Side-chain swaps in a nanobody designed against an archaeal Trm112 family protein

Target, the Trm112 family protein: MREGFRIKRKLMDILACPIDKYYPLELHVFEEKEEIVEGLIVCPKCLRWYPIRDEIPEMLPDELREEKDDLPFLEKWKDRIPKKILLEGKPFNLRKKAET

Starting nanobody: QVQLVESGGGLVQAGGSLRLSCAVSGRTSDTALFGWFRQAPGKEREFVATINSRNGRALYADSVKGRFTISRDTAKNMVFLQMNSLKIEDTALYYCAVAQNTESGSVTDEGFYDYWGQGTQVTVSS

The nanobody's binding loops (CDRs) lay mainly against a target loop from Arg53 to Glu66, which mixes hydrophobic and charged side chains. Each chain is numbered sequentially, without an antibody numbering scheme. All structures and outcomes were computed, and none was measured. Each variant was compared with the baseline, the best design up to that point. Swapped residues always belong to the binder, and the residues they touch to the target.

Variant 1. Arg54→Asn + Asn55→Tyr, in CDR2. Arg54 formed a salt bridge with Glu58, close to the like-charged Arg53. Asn55 hydrogen-bonded to Asp69 and the Leu64 backbone and rested on Glu66. Carrying these swaps, the binder was predicted to attach far less firmly. No reliable pose emerged, perhaps because a charge pair and a compact hydrogen-bonding group were removed together.

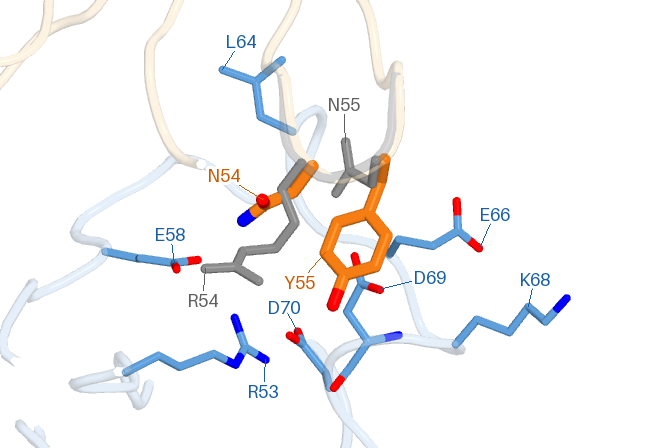
Arg54→Asn + Asn55→Tyr overlaid on the baseline pose near target Glu58, Leu64 and Asp69, with old side chains gray, new ones orange and target residues blue. In every panel, a dashed line is a polar contact in that particular model; the text goes by what most predictions agree on, which may be fewer bonds.

Variant 2. Asn55→Asp + Arg57→Lys + Ala58→Tyr, in CDR2. Beside Asn55, Arg57 paired with Glu66 and hydrogen-bonded to the Glu63 and Arg65 backbones, while Ala58 grazed Glu63 and Leu64. Predicted affinity came out far behind, with no dependable pose. Aspartate may have been repelled by this acidic patch, and lysine offers fewer hydrogen-bond donors than arginine.

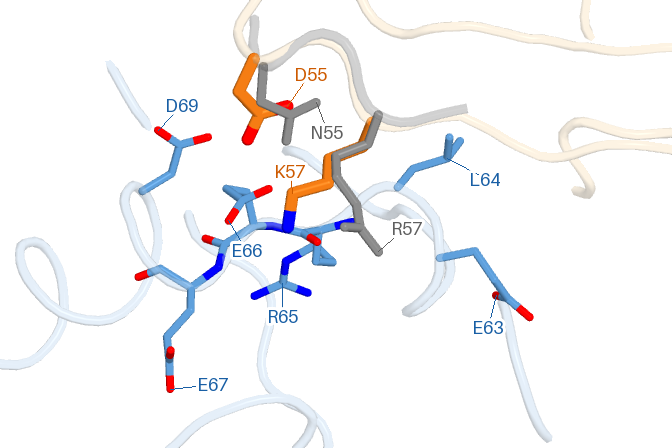
Asn55→Asp + Arg57→Lys overlaid on the baseline pose near target Glu63, Glu66 and Asp69.

Variant 3. Arg57→Gln + Leu59→Gly + Ser104→Ala. Arg57 held the Glu63–Glu66 stretch, Leu59 (CDR2) lay against Glu63 and Leu64, and Ser104 (CDR3) brushed Leu15. By prediction, this variant may well bind far less tightly. It could not be placed confidently, plausibly because CDR2 lost both charge and hydrophobic surface.

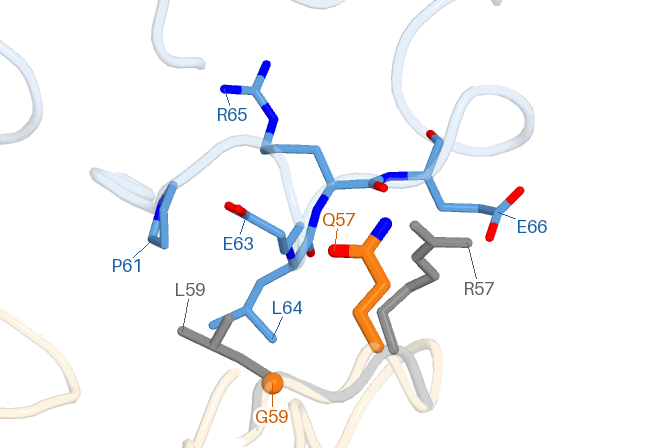
Arg57→Gln + Leu59→Gly overlaid on the baseline pose near target Glu63, Leu64 and Glu66.

Variant 4. Thr102→Leu + Glu103→Thr, in CDR3. Thr102 hydrogen-bonded to the Pro57 and Met59 backbones and touched Leu60; Glu103 lay against Leu11 and Pro57. One would expect this variant to bind far more tightly, and it became the baseline. Leu102 gave up the Pro57 bond but kept the other contacts, and Thr103 additionally reached Phe5. Binder Gln100 gained a backbone bond to Phe5, and binder Arg27 a salt bridge to Glu3. Less polar side chains probably suited this hydrophobic surface.

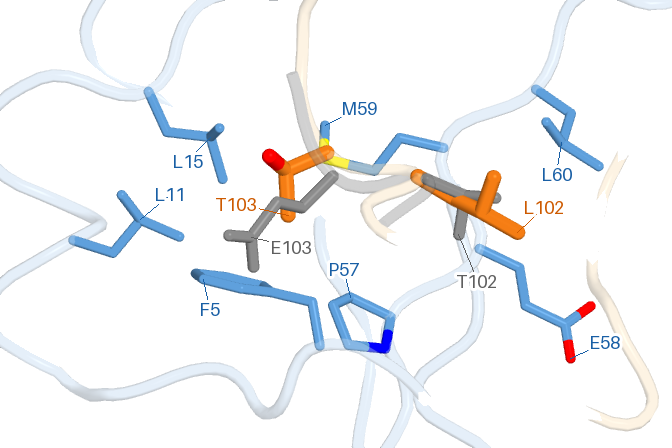
Thr102→Leu + Glu103→Thr beside target Phe5, Leu11, Pro57 and Leu60.

Variant 5. Arg54→Gln + Asn55→His. Arg54 paired with Glu58 and now also touched Asp69, while Asn55 retained its original contacts. Computed binding strength shrank sharply, leaving no credible pose. Both replacements can hydrogen-bond, suggesting that polarity alone could not substitute for arginine's charge or asparagine's shape.

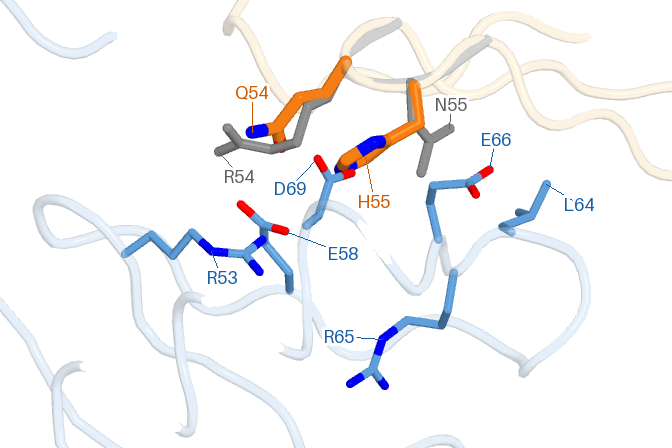
Arg54→Gln + Asn55→His overlaid on the baseline pose near target Glu58, Leu64 and Asp69.

Variant 6. Leu33→Phe + Arg54→Asp. Leu33 (CDR1) nestled against Leu60 and Leu64, and Arg54 sat by Glu58 and Asp69. The prediction was much worse binding, without a settled pose. Aspartate would face negative charges, and phenylalanine may have crowded the target's leucines.

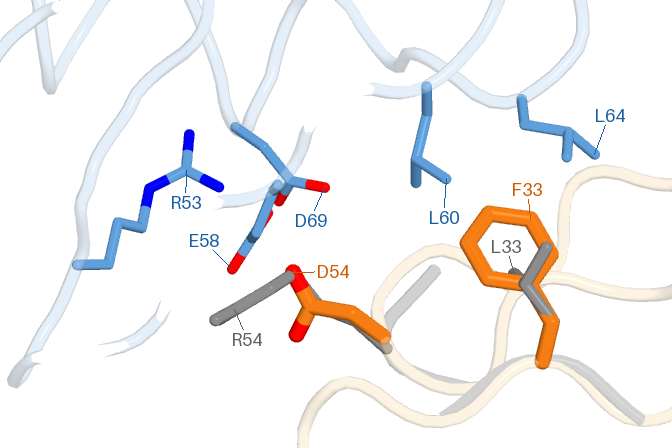
Leu33→Phe + Arg54→Asp overlaid on the baseline pose near target Glu58, Leu60 and Leu64.

Variant 7. Arg54→Asn + Ala58→Tyr + Val107→Ile. Arg54 supplied the Glu58 salt bridge, Ala58 was peripheral, and Val107 (CDR3) rested on Pro61 and Leu64. With these swaps, the binder was modelled as attaching far less firmly, and its placement was uncertain. Losing Arg54 was a recurring suspect, although added bulk could also have contributed.

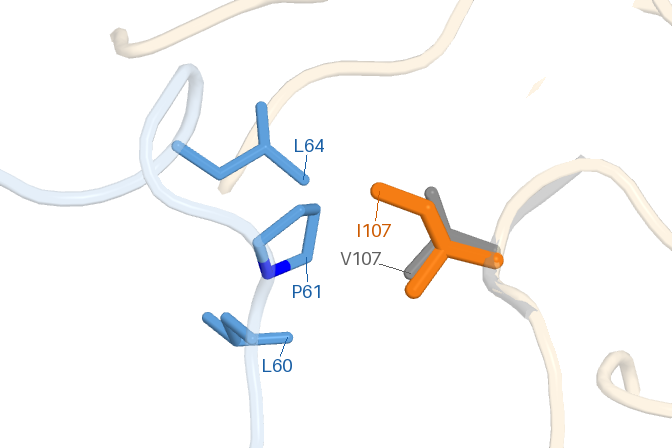
Val107→Ile overlaid on the baseline pose near target Leu60, Pro61 and Leu64.

Variant 8. Arg27→Tyr + Ser104→Ala. Arg27 (CDR1) paired with Glu3, and Ser104 skimmed Leu15. Predicted affinity came out ahead, and both swaps were carried forward. Neither new residue touched the target consistently. Binder Thr31 gained a hydrogen bond to Glu58 and binder Arg54 a salt bridge to Asp69, which lost its bond to Asn55. Any benefit was probably indirect.

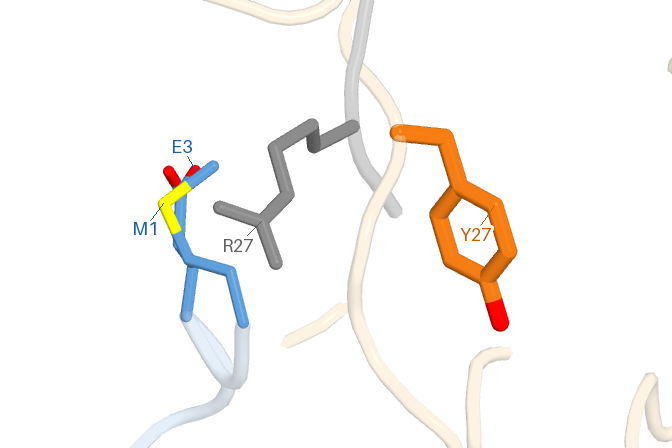
Arg27→Tyr shown with target Met1 and Glu3.

Variant 9. Leu102→Val + Thr103→Leu. Leu102 touched Glu58 and Leu60 and shared a backbone bond with Met59; Thr103 fitted against Phe5, Pro57 and Met59. The model suggested much looser binding. Val102 still contacted the loop but lacked the backbone bond, and Leu103 only grazed Pro57. Shape apparently mattered here as well as hydrophobicity.

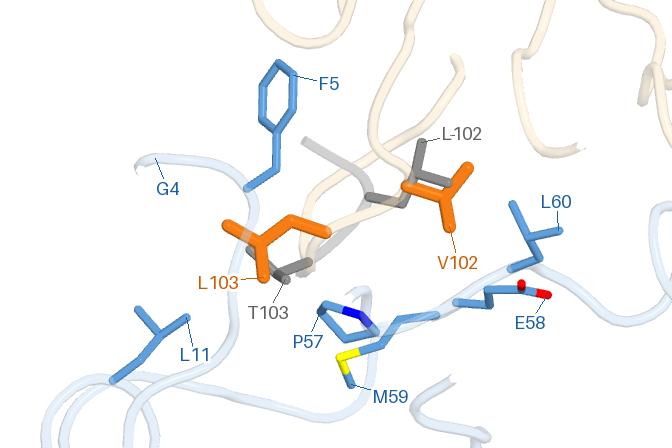
Leu102→Val + Thr103→Leu beside target Phe5, Pro57, Met59 and Leu60.

Variant 10. Leu59→Ile + Val107→Met. Both original residues touched Leu64, with Leu59 also meeting Glu63 and Val107 meeting Pro61. This variant was expected to bind far more weakly. The replacements kept the same partners, and despite small shifts elsewhere, the contacts did not explain the drop.

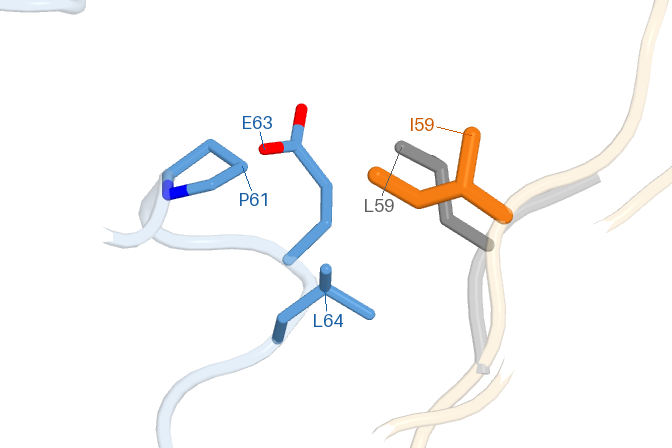
Leu59→Ile beside target Pro61, Glu63 and Leu64.

Variant 11. Asn55→Thr + Gly105→Glu. Asn55 bonded to the Leu64 backbone and touched Glu66, and Gly105 (CDR3) brushed Pro18. Predicted binding strength fell steeply. Thr55 kept only the Glu66 contact, Glu105 found no stable partner, and binder Gln100 lost its bond to Phe5. Threonine may have lacked the reach, and replacing glycine may have distorted CDR3.

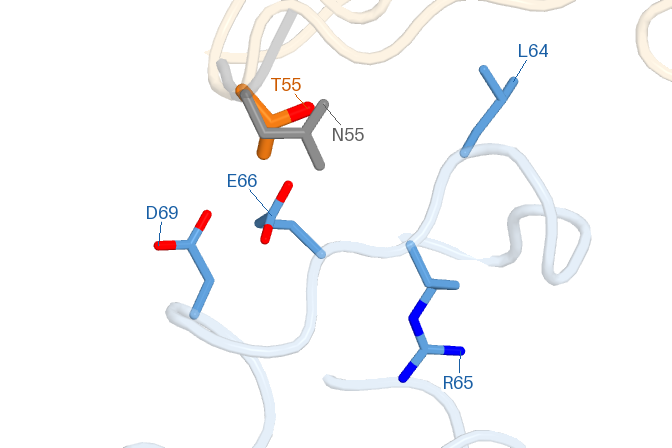
Asn55→Thr beside target Leu64, Glu66 and Asp69.

Variant 12. Thr50→Lys + Asn55→Gln + Ala58→Ile, in CDR2. Thr50 lay against Leu64, Asn55 bonded to its backbone, and Ala58 grazed it. Modelling indicated much poorer binding and gave no trustworthy pose. Larger side chains, one of them charged, may have crowded Leu64.

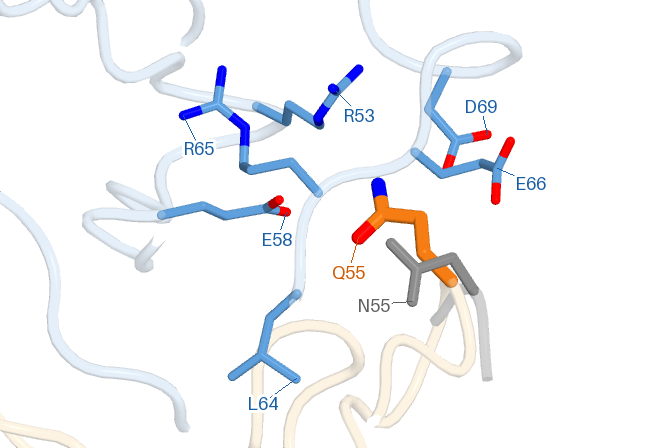
Asn55→Gln overlaid on the baseline pose near target Leu64, Glu66 and Asp69.

Variant 13. Thr50→Met + Leu102→Ala. Thr50 touched Leu64, and Leu102 covered Glu58 and Leu60. So altered, the binder was predicted to hold far less firmly, with no well-defined pose. Alanine probably left Leu60 underpacked, while methionine may have been too long for its position.

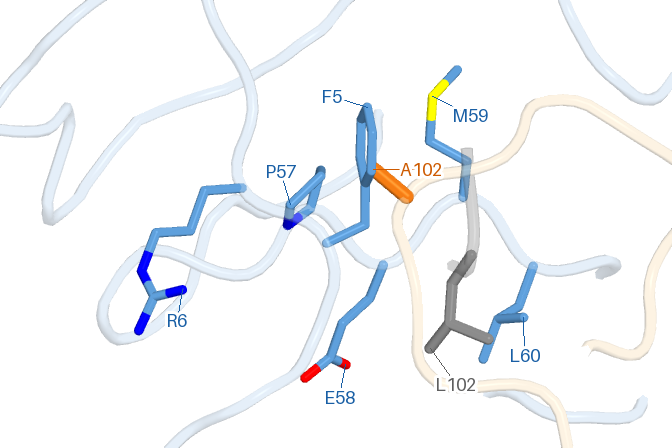
Leu102→Ala overlaid on the baseline pose near target Glu58, Met59 and Leu60.

Variant 14. Leu102→Thr + Ala104→Gly. Leu102 lay along Glu58–Leu60, and Ala104 had no regular partner. Computed affinity came out behind. Thr102 regained its Pro57 backbone bond but no longer touched Glu58, and Gly104 grazed Leu15 and Met59. Leucine's larger surface may have outweighed that bond, or glycine may have loosened the loop.

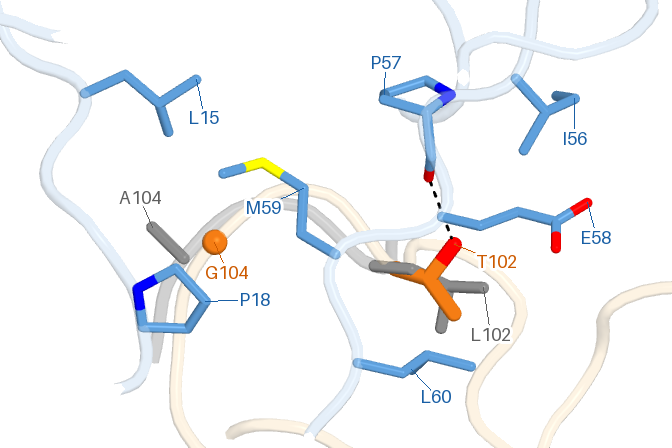
Leu102→Thr + Ala104→Gly beside target Leu15, Pro57, Met59 and Leu60.

Variant 15. Tyr27→Arg + Thr31→Arg + Asn52→Tyr. Tyr27 had no lasting contact, Thr31 (CDR1) hydrogen-bonded to Glu58, and Asn52 (CDR2) to the Leu64 backbone. By prediction, this variant may well bind more tightly, and it became the baseline. Arg27 recovered the Glu3 salt bridge. Arg31 paired with Glu58, touched Ile56 and bonded to the Arg53 backbone, while Tyr52 bonded to Glu58 and lay on Leu60. Together these gains apparently outweighed the lost backbone bonds from Asn52 to Leu64 and Leu102 to Met59.

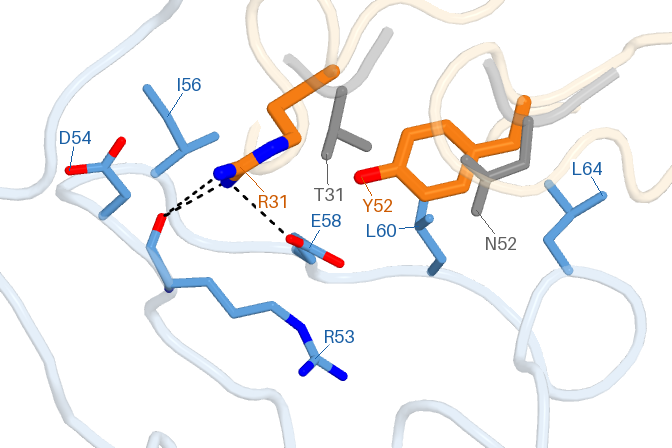
Thr31→Arg + Asn52→Tyr beside target Arg53, Ile56, Glu58 and Leu60.

Variant 16. Ser29→Val + Arg31→Ser + Ala58→Thr. Ser29 (CDR1) touched Glu3, Arg31 engaged Arg53, Ile56 and Glu58, and Ala58 skimmed Glu63 and Leu64. One would expect this variant to bind far more weakly. Val29 and Thr58 kept their predecessors' contacts, but Ser31 merely rested on Glu58, and binder Arg54 lost its Asp69 salt bridge. Removing Arg31 was the likeliest cause.

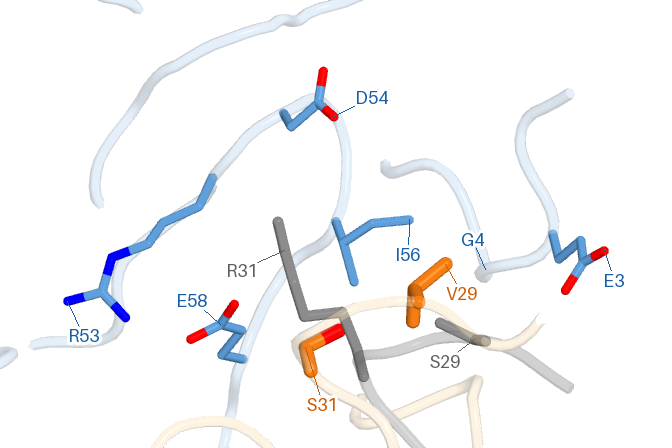
Ser29→Val + Arg31→Ser beside target Glu3, Arg53 and Glu58.

Variant 15 was the best design overall, with a confidently modelled interface and far stronger predicted binding than the start. Its net changes were Thr31→Arg + Asn52→Tyr + Thr102→Leu + Glu103→Thr + Ser104→Ala.

Final nanobody: QVQLVESGGGLVQAGGSLRLSCAVSGRTSDRALFGWFRQAPGKEREFVATIYSRNGRALYADSVKGRFTISRDTAKNMVFLQMNSLKIEDTALYYCAVAQNLTAGSVTDEGFYDYWGQGTQVTVSS

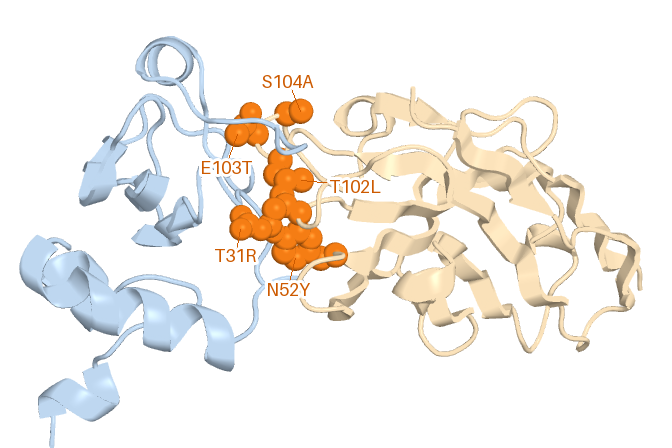
The final complex, with the target pale blue, the binder pale orange and side chains differing from the start as orange spheres.

Because swaps were always combined, individual preferences remained inferences. The predictions favored binder Arg31, Arg54 and Tyr52 around target Glu58, with Arg54 also reaching Asp69. They favored Asn55 and Arg57 as hydrogen-bonding partners for the target's Glu63–Arg65 backbone. Target Leu60, Pro61 and Leu64 suited medium-sized aliphatic side chains, namely Leu33, Leu59, Leu102 and Val107, while the patch around target Phe5 and Pro57 suited a small, uncharged Thr103. The salt bridge from binder Arg27 to Glu3 appeared optional. The predictions argued against acidic or neutral replacements for Arg54, replacing Asn55 or Arg57, adding bulk around target Leu64, and shrinking binder Arg31 or Leu102.